# Swapping side chains in a nanobody against CutA

The surface in question on CutA, a cation tolerance protein from bacterial candidate phyla, spans helices, strands and the loops beside them. It mixes acidic and basic side chains with tyrosines and small hydrophobic groups.

Target sequence: MVFLYITCPTLEEAKKISHELIRQKVAGCVNIAPIQSIYRDNEGAKEVSEFSLFVKTIDSKVQEVEDVARGIHSYKVPCIATFSLHRLNREYKEWLATAMA

Starting nanobody (VHH): EVQLVESGGGLVQPGGSLRLSCAASGYTDSITAMGWYRQAPGKGREFVAAINWRGVLLYADSVKGRFTISRDNSKNTVYLQMNSLRAEDTAVYYCAARLEGGRSLDYWGQGTQVTVSS

Every structure and binding outcome here is a prediction, with no experiment behind it. Residues are numbered sequentially along each chain, not by an antibody scheme. Each step makes one or more swaps in the template, the best design so far. The first template is the starting nanobody, which has no reliable modelled position on the target.

## Step 1: p.Asn52Trp and p.Leu58Ile

In CDR2, a small amide becomes a bulky ring and a leucine becomes its branched isomer. Neither old residue has contacts that can be assigned. Compared with the template, the pair produces looser predicted binding. The placement stays uncertain and neither swap can be blamed alone. Both are dropped.

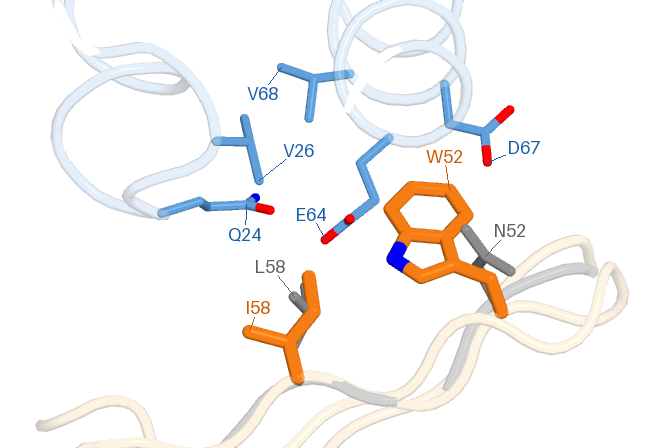
p.Asn52Trp and p.Leu58Ile near target Gln24, Val26, Glu64, Asp67 and Val68, with old side chains gray, new ones orange and target residues blue. Each close-up shows one of several predicted models, with close polar atoms joined by dashes; a bond that most other predictions lack is treated as absent in the text.

## Step 2: p.Leu57Pro

Binder Leu57, in CDR2, likewise has no known partner. The predicted affinity conferred by p.Leu57Pro trails that of the template. No dependable complex emerges to explain this, though proline restricts the backbone and removes its hydrogen-bond donor. Leucine stays.

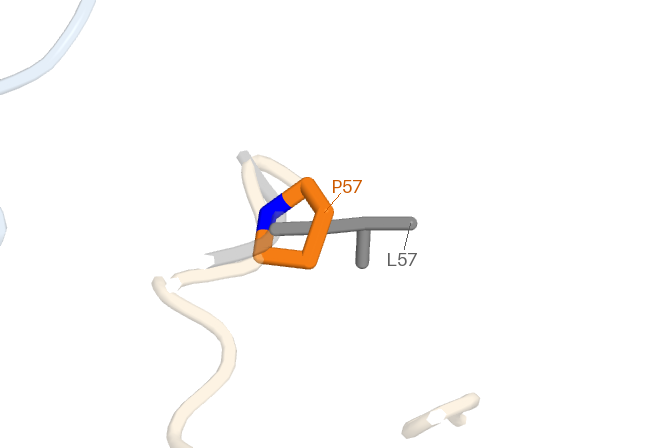
p.Leu57Pro, with no target residue close enough to draw.

## Step 3: p.Arg103Glu

This swap reverses the charge of CDR3 Arg103, whose contacts are also undefined. With glutamate, binding to the target drops, per model. The nanobody still has no settled position, so the cause is unclear, and arginine stays.

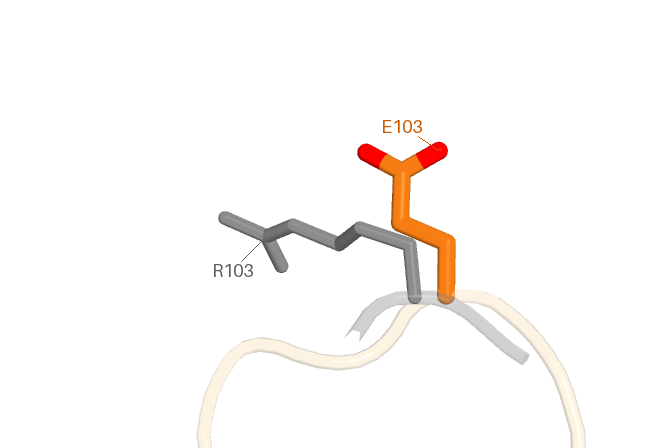
p.Arg103Glu, with no target residue within drawing range.

## Step 4: p.Glu100Ile and p.Leu105Ala

CDR3 trades an acid for a hydrophobic side chain and shortens a leucine, neither with established contacts. The double mutant should bind the target less avidly than the template. Its placement is too uncertain to suggest why, and both swaps are discarded.

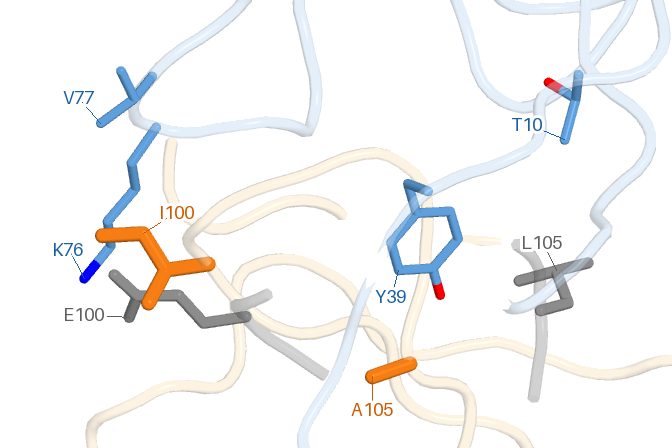
p.Glu100Ile and p.Leu105Ala with target Thr10, Tyr39, Lys76 and Val77.

## Step 5: p.Arg54Lys

CDR2 Arg54, with no assignable partner, becomes another positively charged residue. Against the template, p.Arg54Lys produces tighter predicted binding. A credible complex now appears, in which Lys54 hydrogen-bonds to the backbone of target Arg70 and His73. These lie at the end of a helix, where exposed carbonyls may suit lysine's compact ammonium group better than arginine's broad tip. This design becomes the template.

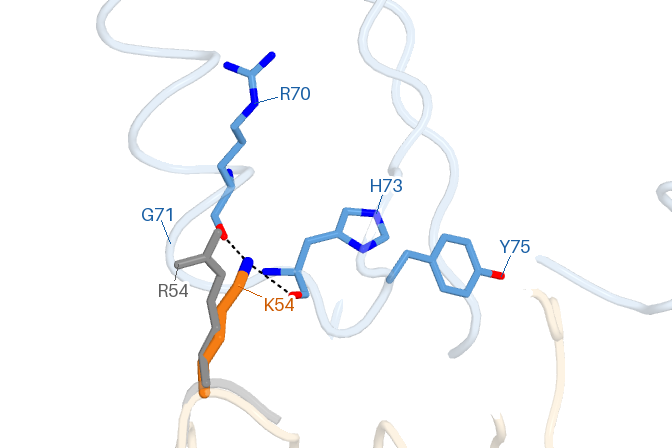
p.Arg54Lys with target Arg70, Gly71, His73 and Tyr75.

## Step 6: p.Arg98Tyr

In the new template, CDR3 Arg98 rests against target Pro9 and hydrogen-bonds to Ser74. The modelled affinity conferred by p.Arg98Tyr falls below the template's. The complex loses its definition, perhaps because a rigid ring fits poorly where a flexible chain lay. Arginine stays.

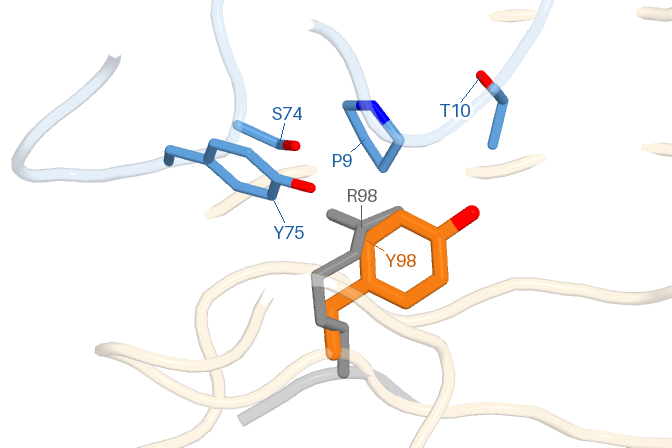
p.Arg98Tyr with target Pro9, Thr10, Ser74 and Tyr75.

## Step 7: p.Arg98Ile

Next, isoleucine replaces the same arginine, the partner of target Pro9 and Ser74. Binding holds about steady, per model. Ile98 keeps the Pro9 contact but not the hydrogen bond. Elsewhere, binder Thr32 bonds to the backbone of target Ser74, and binder Glu100 meets Tyr75 and bonds to the Lys76 backbone, while binder Lys54 lets go of His73. The gains may offset the losses. The template is unchanged.

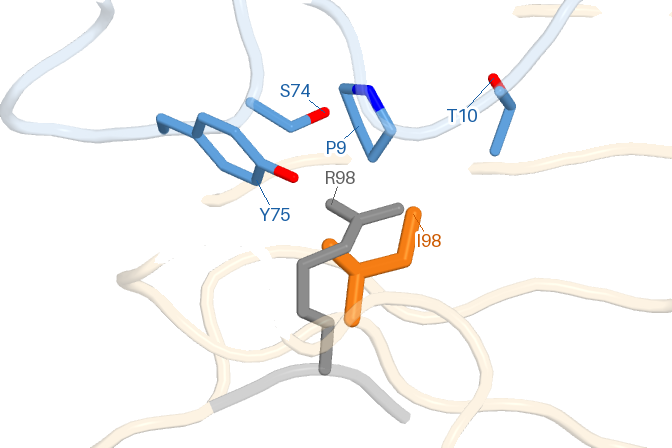
p.Arg98Ile with target Pro9, Thr10, Ser74 and Tyr75.

## Step 8: p.Arg103Tyr

Binder Arg103 lies against target Tyr39, Val48 and Tyr75. The p.Arg103Tyr mutant is expected to bind less avidly than the template. No reliable placement remains. Although these neighbors are aromatic or hydrophobic, target Glu50 is close, so the site may prefer a flexible cation to another ring. The swap is dropped.

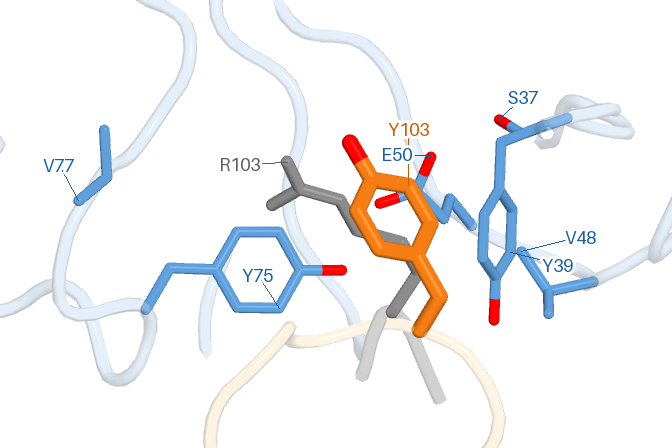
p.Arg103Tyr with target Ser37, Tyr39, Val48, Glu50, Tyr75 and Val77.

## Step 9: p.Ser104Ala

CDR3 Ser104 sits against target Val48, and this swap removes its hydroxyl. Relative to the template, p.Ser104Ala produces roughly equivalent predicted binding. Alanine makes the same contact, suggesting that the hydroxyl adds little. The template keeps serine.

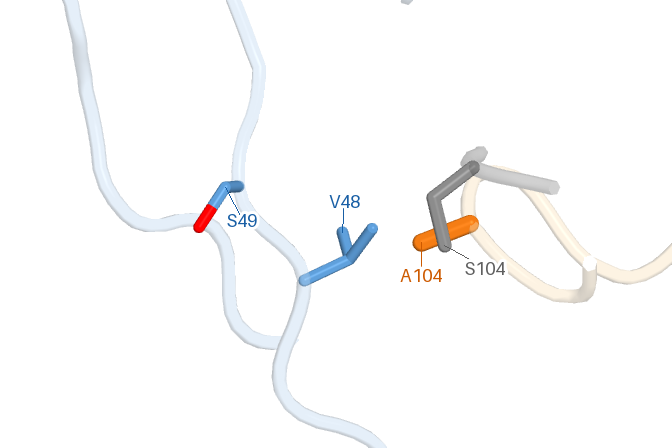
p.Ser104Ala with target Val48 and Ser49.

## Step 10: p.Gly102Ser and p.Arg103Lys

In CDR3, Gly102 only grazes target Tyr75, while Arg103 lies against Tyr39, Val48 and Tyr75. The predicted affinity conferred by the two swaps exceeds that of the template. Ser102 brushes both tyrosines, and Lys103 keeps arginine's packing while adding a salt bridge to target Glu50. That bridge is a plausible source of the gain, but the swaps are not tested separately. Both enter the template.

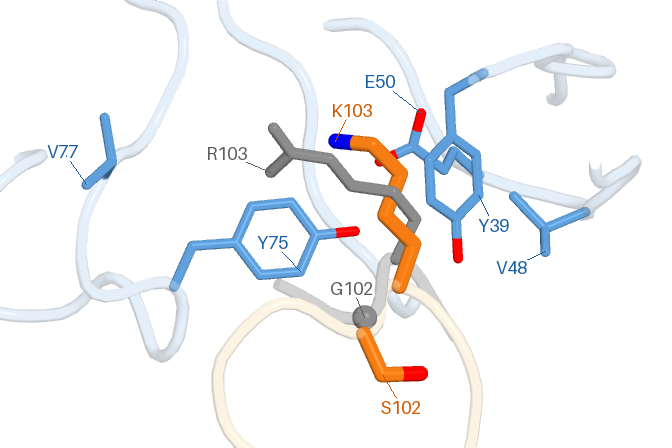
p.Gly102Ser and p.Arg103Lys with target Tyr39, Val48, Glu50, Tyr75 and Val77.

## Step 11: p.Leu58Arg

Binder Leu58 nestles against Glu12, Glu13 and Lys16 on a target helix. With arginine in its place, binding drops sharply, per model, and the complex is no longer dependable. The nearby acids might seem to invite a cation, but leucine probably uses the hydrocarbon stems of these side chains. Arginine may crowd them or repel Lys16. Leucine stays.

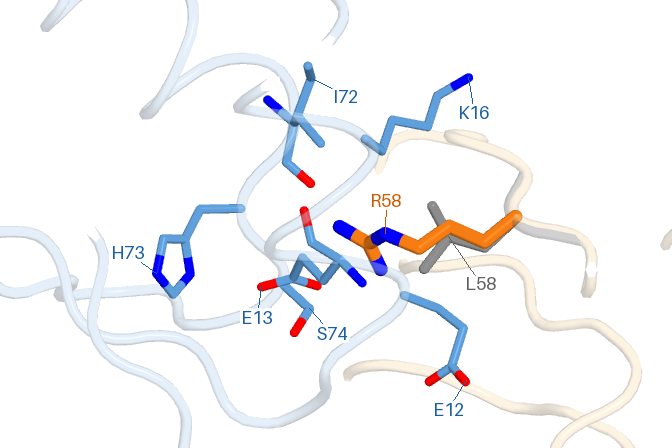
p.Leu58Arg with target Glu12, Glu13, Lys16, Ile72, His73 and Ser74.

## Step 12: p.Asn52His and p.Arg98Pro

Binder Asn52 hydrogen-bonds to the backbone of target Ile72 and touches Ser74, while binder Arg98 contacts Pro9 and bonds to Ser74. This mutant should bind far less avidly than the template. It has no trustworthy placement. Histidine could crowd the target loop and proline could distort CDR3, but their effects cannot be separated. Neither is kept.

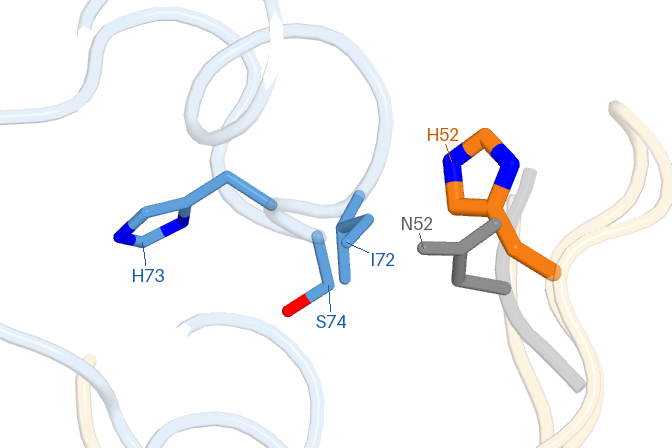
p.Asn52His with target Ile72, His73 and Ser74.

## Step 13: p.Arg98Asn

Here Arg98, still against target Pro9 and bonded to Ser74, becomes a short amide. Compared with the template, p.Arg98Asn produces looser predicted binding, and the placement becomes uncertain. Given the earlier tolerance of isoleucine and the setback with tyrosine, aliphatic packing against Pro9 may matter more than a polar tip. Arginine remains.

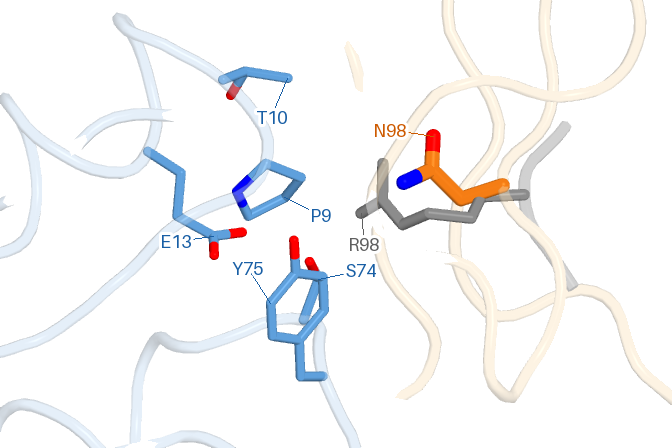
p.Arg98Asn with target Pro9, Thr10, Glu13, Ser74 and Tyr75.

## Step 14: p.Lys103Leu

Binder Lys103 lies along target Tyr39, Val48 and Tyr75 and pairs with Glu50. The computed affinity conferred by p.Lys103Leu trails the template's. Leucine touches all these residues but cannot form the salt bridge. Binder Ser104 settles against Val48, and binder Leu58 loses Glu12. Packing alone seems insufficient, consistent with the poorer showing of glutamate and tyrosine here. Lysine stays.

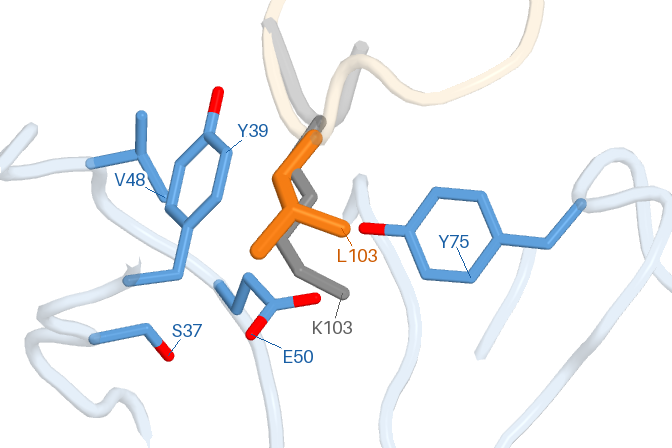
p.Lys103Leu with target Ser37, Tyr39, Val48, Glu50 and Tyr75.

## Step 15: p.Glu100Leu

CDR3 Glu100 lies against target Lys76 and forms a salt bridge with it. With leucine there, modelled binding falls steeply. No convincing complex survives, which suggests that this charge pair helps anchor the loop. Glutamate is retained.

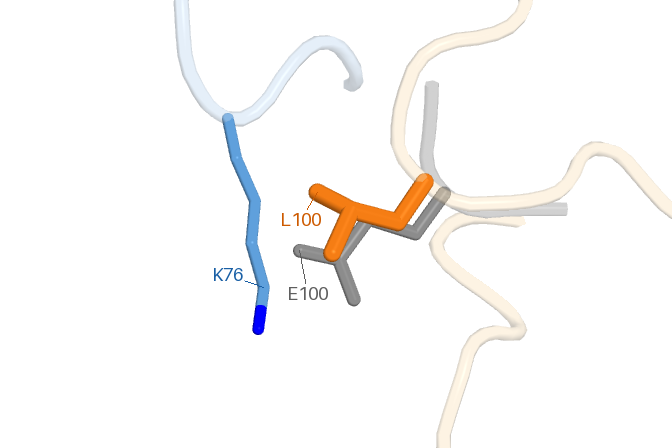
p.Glu100Leu with target Lys76.

## Step 16: p.Met34Thr

CDR1 Met34 makes no consistent contact with the target. The p.Met34Thr mutant should bind more avidly than the template. Threonine makes no lasting contact either, so the interface does not explain the gain. This position usually faces the nanobody's core and might influence how the loops sit. The swap joins the template.

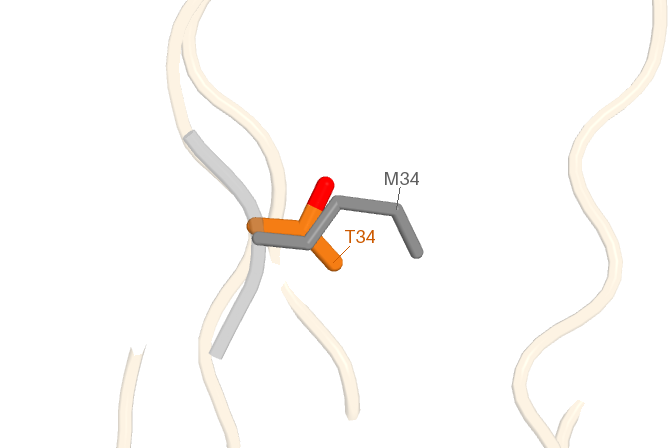
p.Met34Thr, with no target residue near enough to show.

## Step 17: p.Leu105Pro

CDR3 Leu105 also has no regular partner on the target. Set against the template, p.Leu105Pro produces tighter predicted binding. Proline gains no partner itself, but binder framework residue Asp61 now forms a salt bridge with target Lys15. A stiffer CDR3 may adjust how the whole nanobody sits. Pro105 is carried forward.

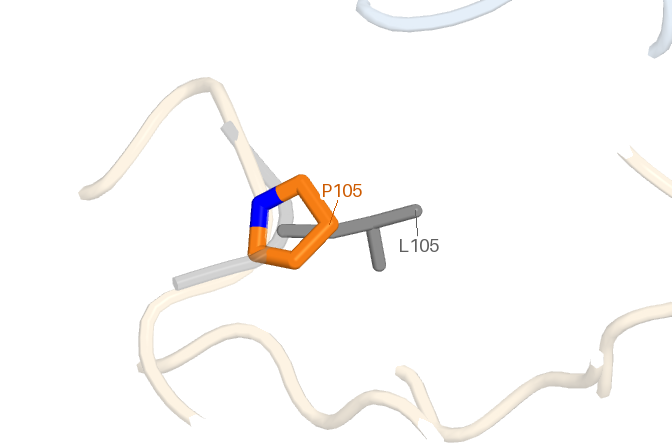
p.Leu105Pro, with no target residue close enough to draw.

## Step 18: p.Ser104Gly

In this template, binder Ser104 only skims target Val48. The predicted affinity conferred by p.Ser104Gly falls short of the template's. Glycine skims Val48 too, so the contacts offer little explanation. Since alanine was tolerated, the cost may come from glycine's extra backbone freedom. Serine stays.

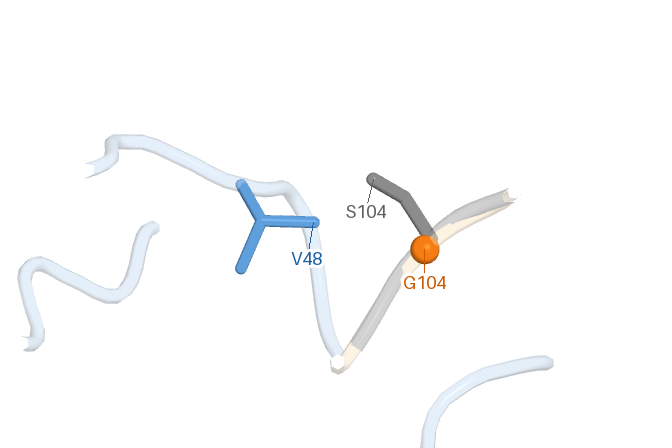
p.Ser104Gly with target Val48.

## Step 19: p.Asn52Thr

Binder Asn52 bonds to the backbone of target Ile72 and rests against Ser74. With threonine there, binding rises, per model. Thr52 keeps the Ser74 contact and gives up the Ile72 bond. Meanwhile the backbone of binder Leu57 bonds to target Lys16, and binder Arg98 gains a bond to the Ser74 backbone. The compact side chain may let its neighbors seat better. The swap is adopted.

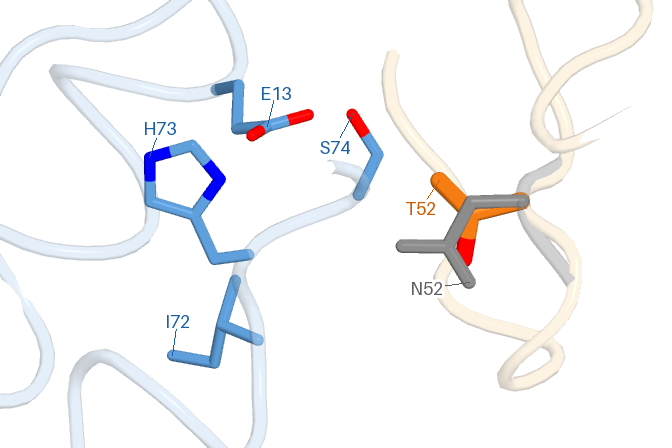
p.Asn52Thr with target Glu13, Ile72, His73 and Ser74.

## The resulting design

The best design overall carries p.Met34Thr, p.Asn52Thr, p.Arg54Lys, p.Gly102Ser, p.Arg103Lys and p.Leu105Pro. It is predicted to bind far better than the starting nanobody, through a confidently modelled interface.

Final sequence: EVQLVESGGGLVQPGGSLRLSCAASGYTDSITATGWYRQAPGKGREFVAAITWKGVLLYADSVKGRFTISRDNSKNTVYLQMNSLRAEDTAVYYCAARLEGSKSPDYWGQGTQVTVSS

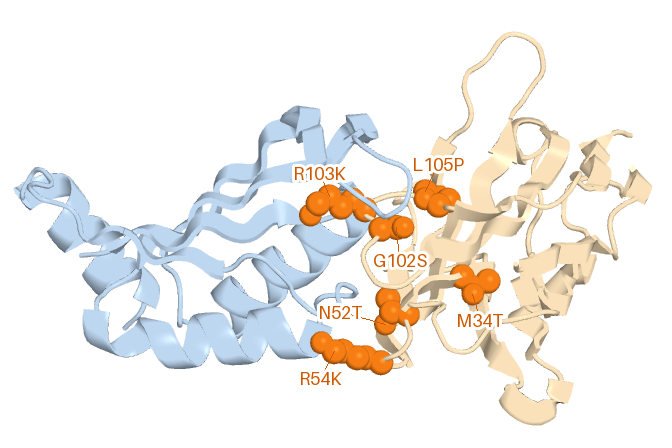
The whole final complex, with the target pale blue, the binder pale orange and side chains that differ from the start as orange spheres.

## What this target wants from a binder

The predictions favor a binder that grips the target loop from His73 to Lys76 with both CDR2 and CDR3. In CDR2, they favor lysine at 54 for the backbone of target Arg70 and His73, compact threonine at 52 beside Ser74, and leucine at 58 against the helix bearing Glu12, Glu13 and Lys16. Binder Trp53 contacts Ser74 and Lys76, and binder Val56 meets Lys16 and Ile72, though neither is varied.

In CDR3, the models prefer complementary charges: glutamate at 100 for target Lys76, and lysine at 103, whose chain lies along Tyr39, Val48 and Tyr75 while its tip pairs with Glu50. Arginine suits 98, bonding to target Ser74, although isoleucine does about as well. Serine or alanine suits 104, beside Val48.

Binder Phe47 adds packing against target Thr10 and Glu12, and binder Asp61 and Asp106 pair with target Lys15 and Lys46. Thr34 and Pro105 are favored without steady target contact, probably through effects on the nanobody's shape.

The predictions argue most strongly against arginine at 58, leucine at 100, and histidine at 52 combined with proline at 98. They also disfavor proline at 57, tyrosine or asparagine at 98, an acidic or uncharged side chain at 103, and glycine at 104.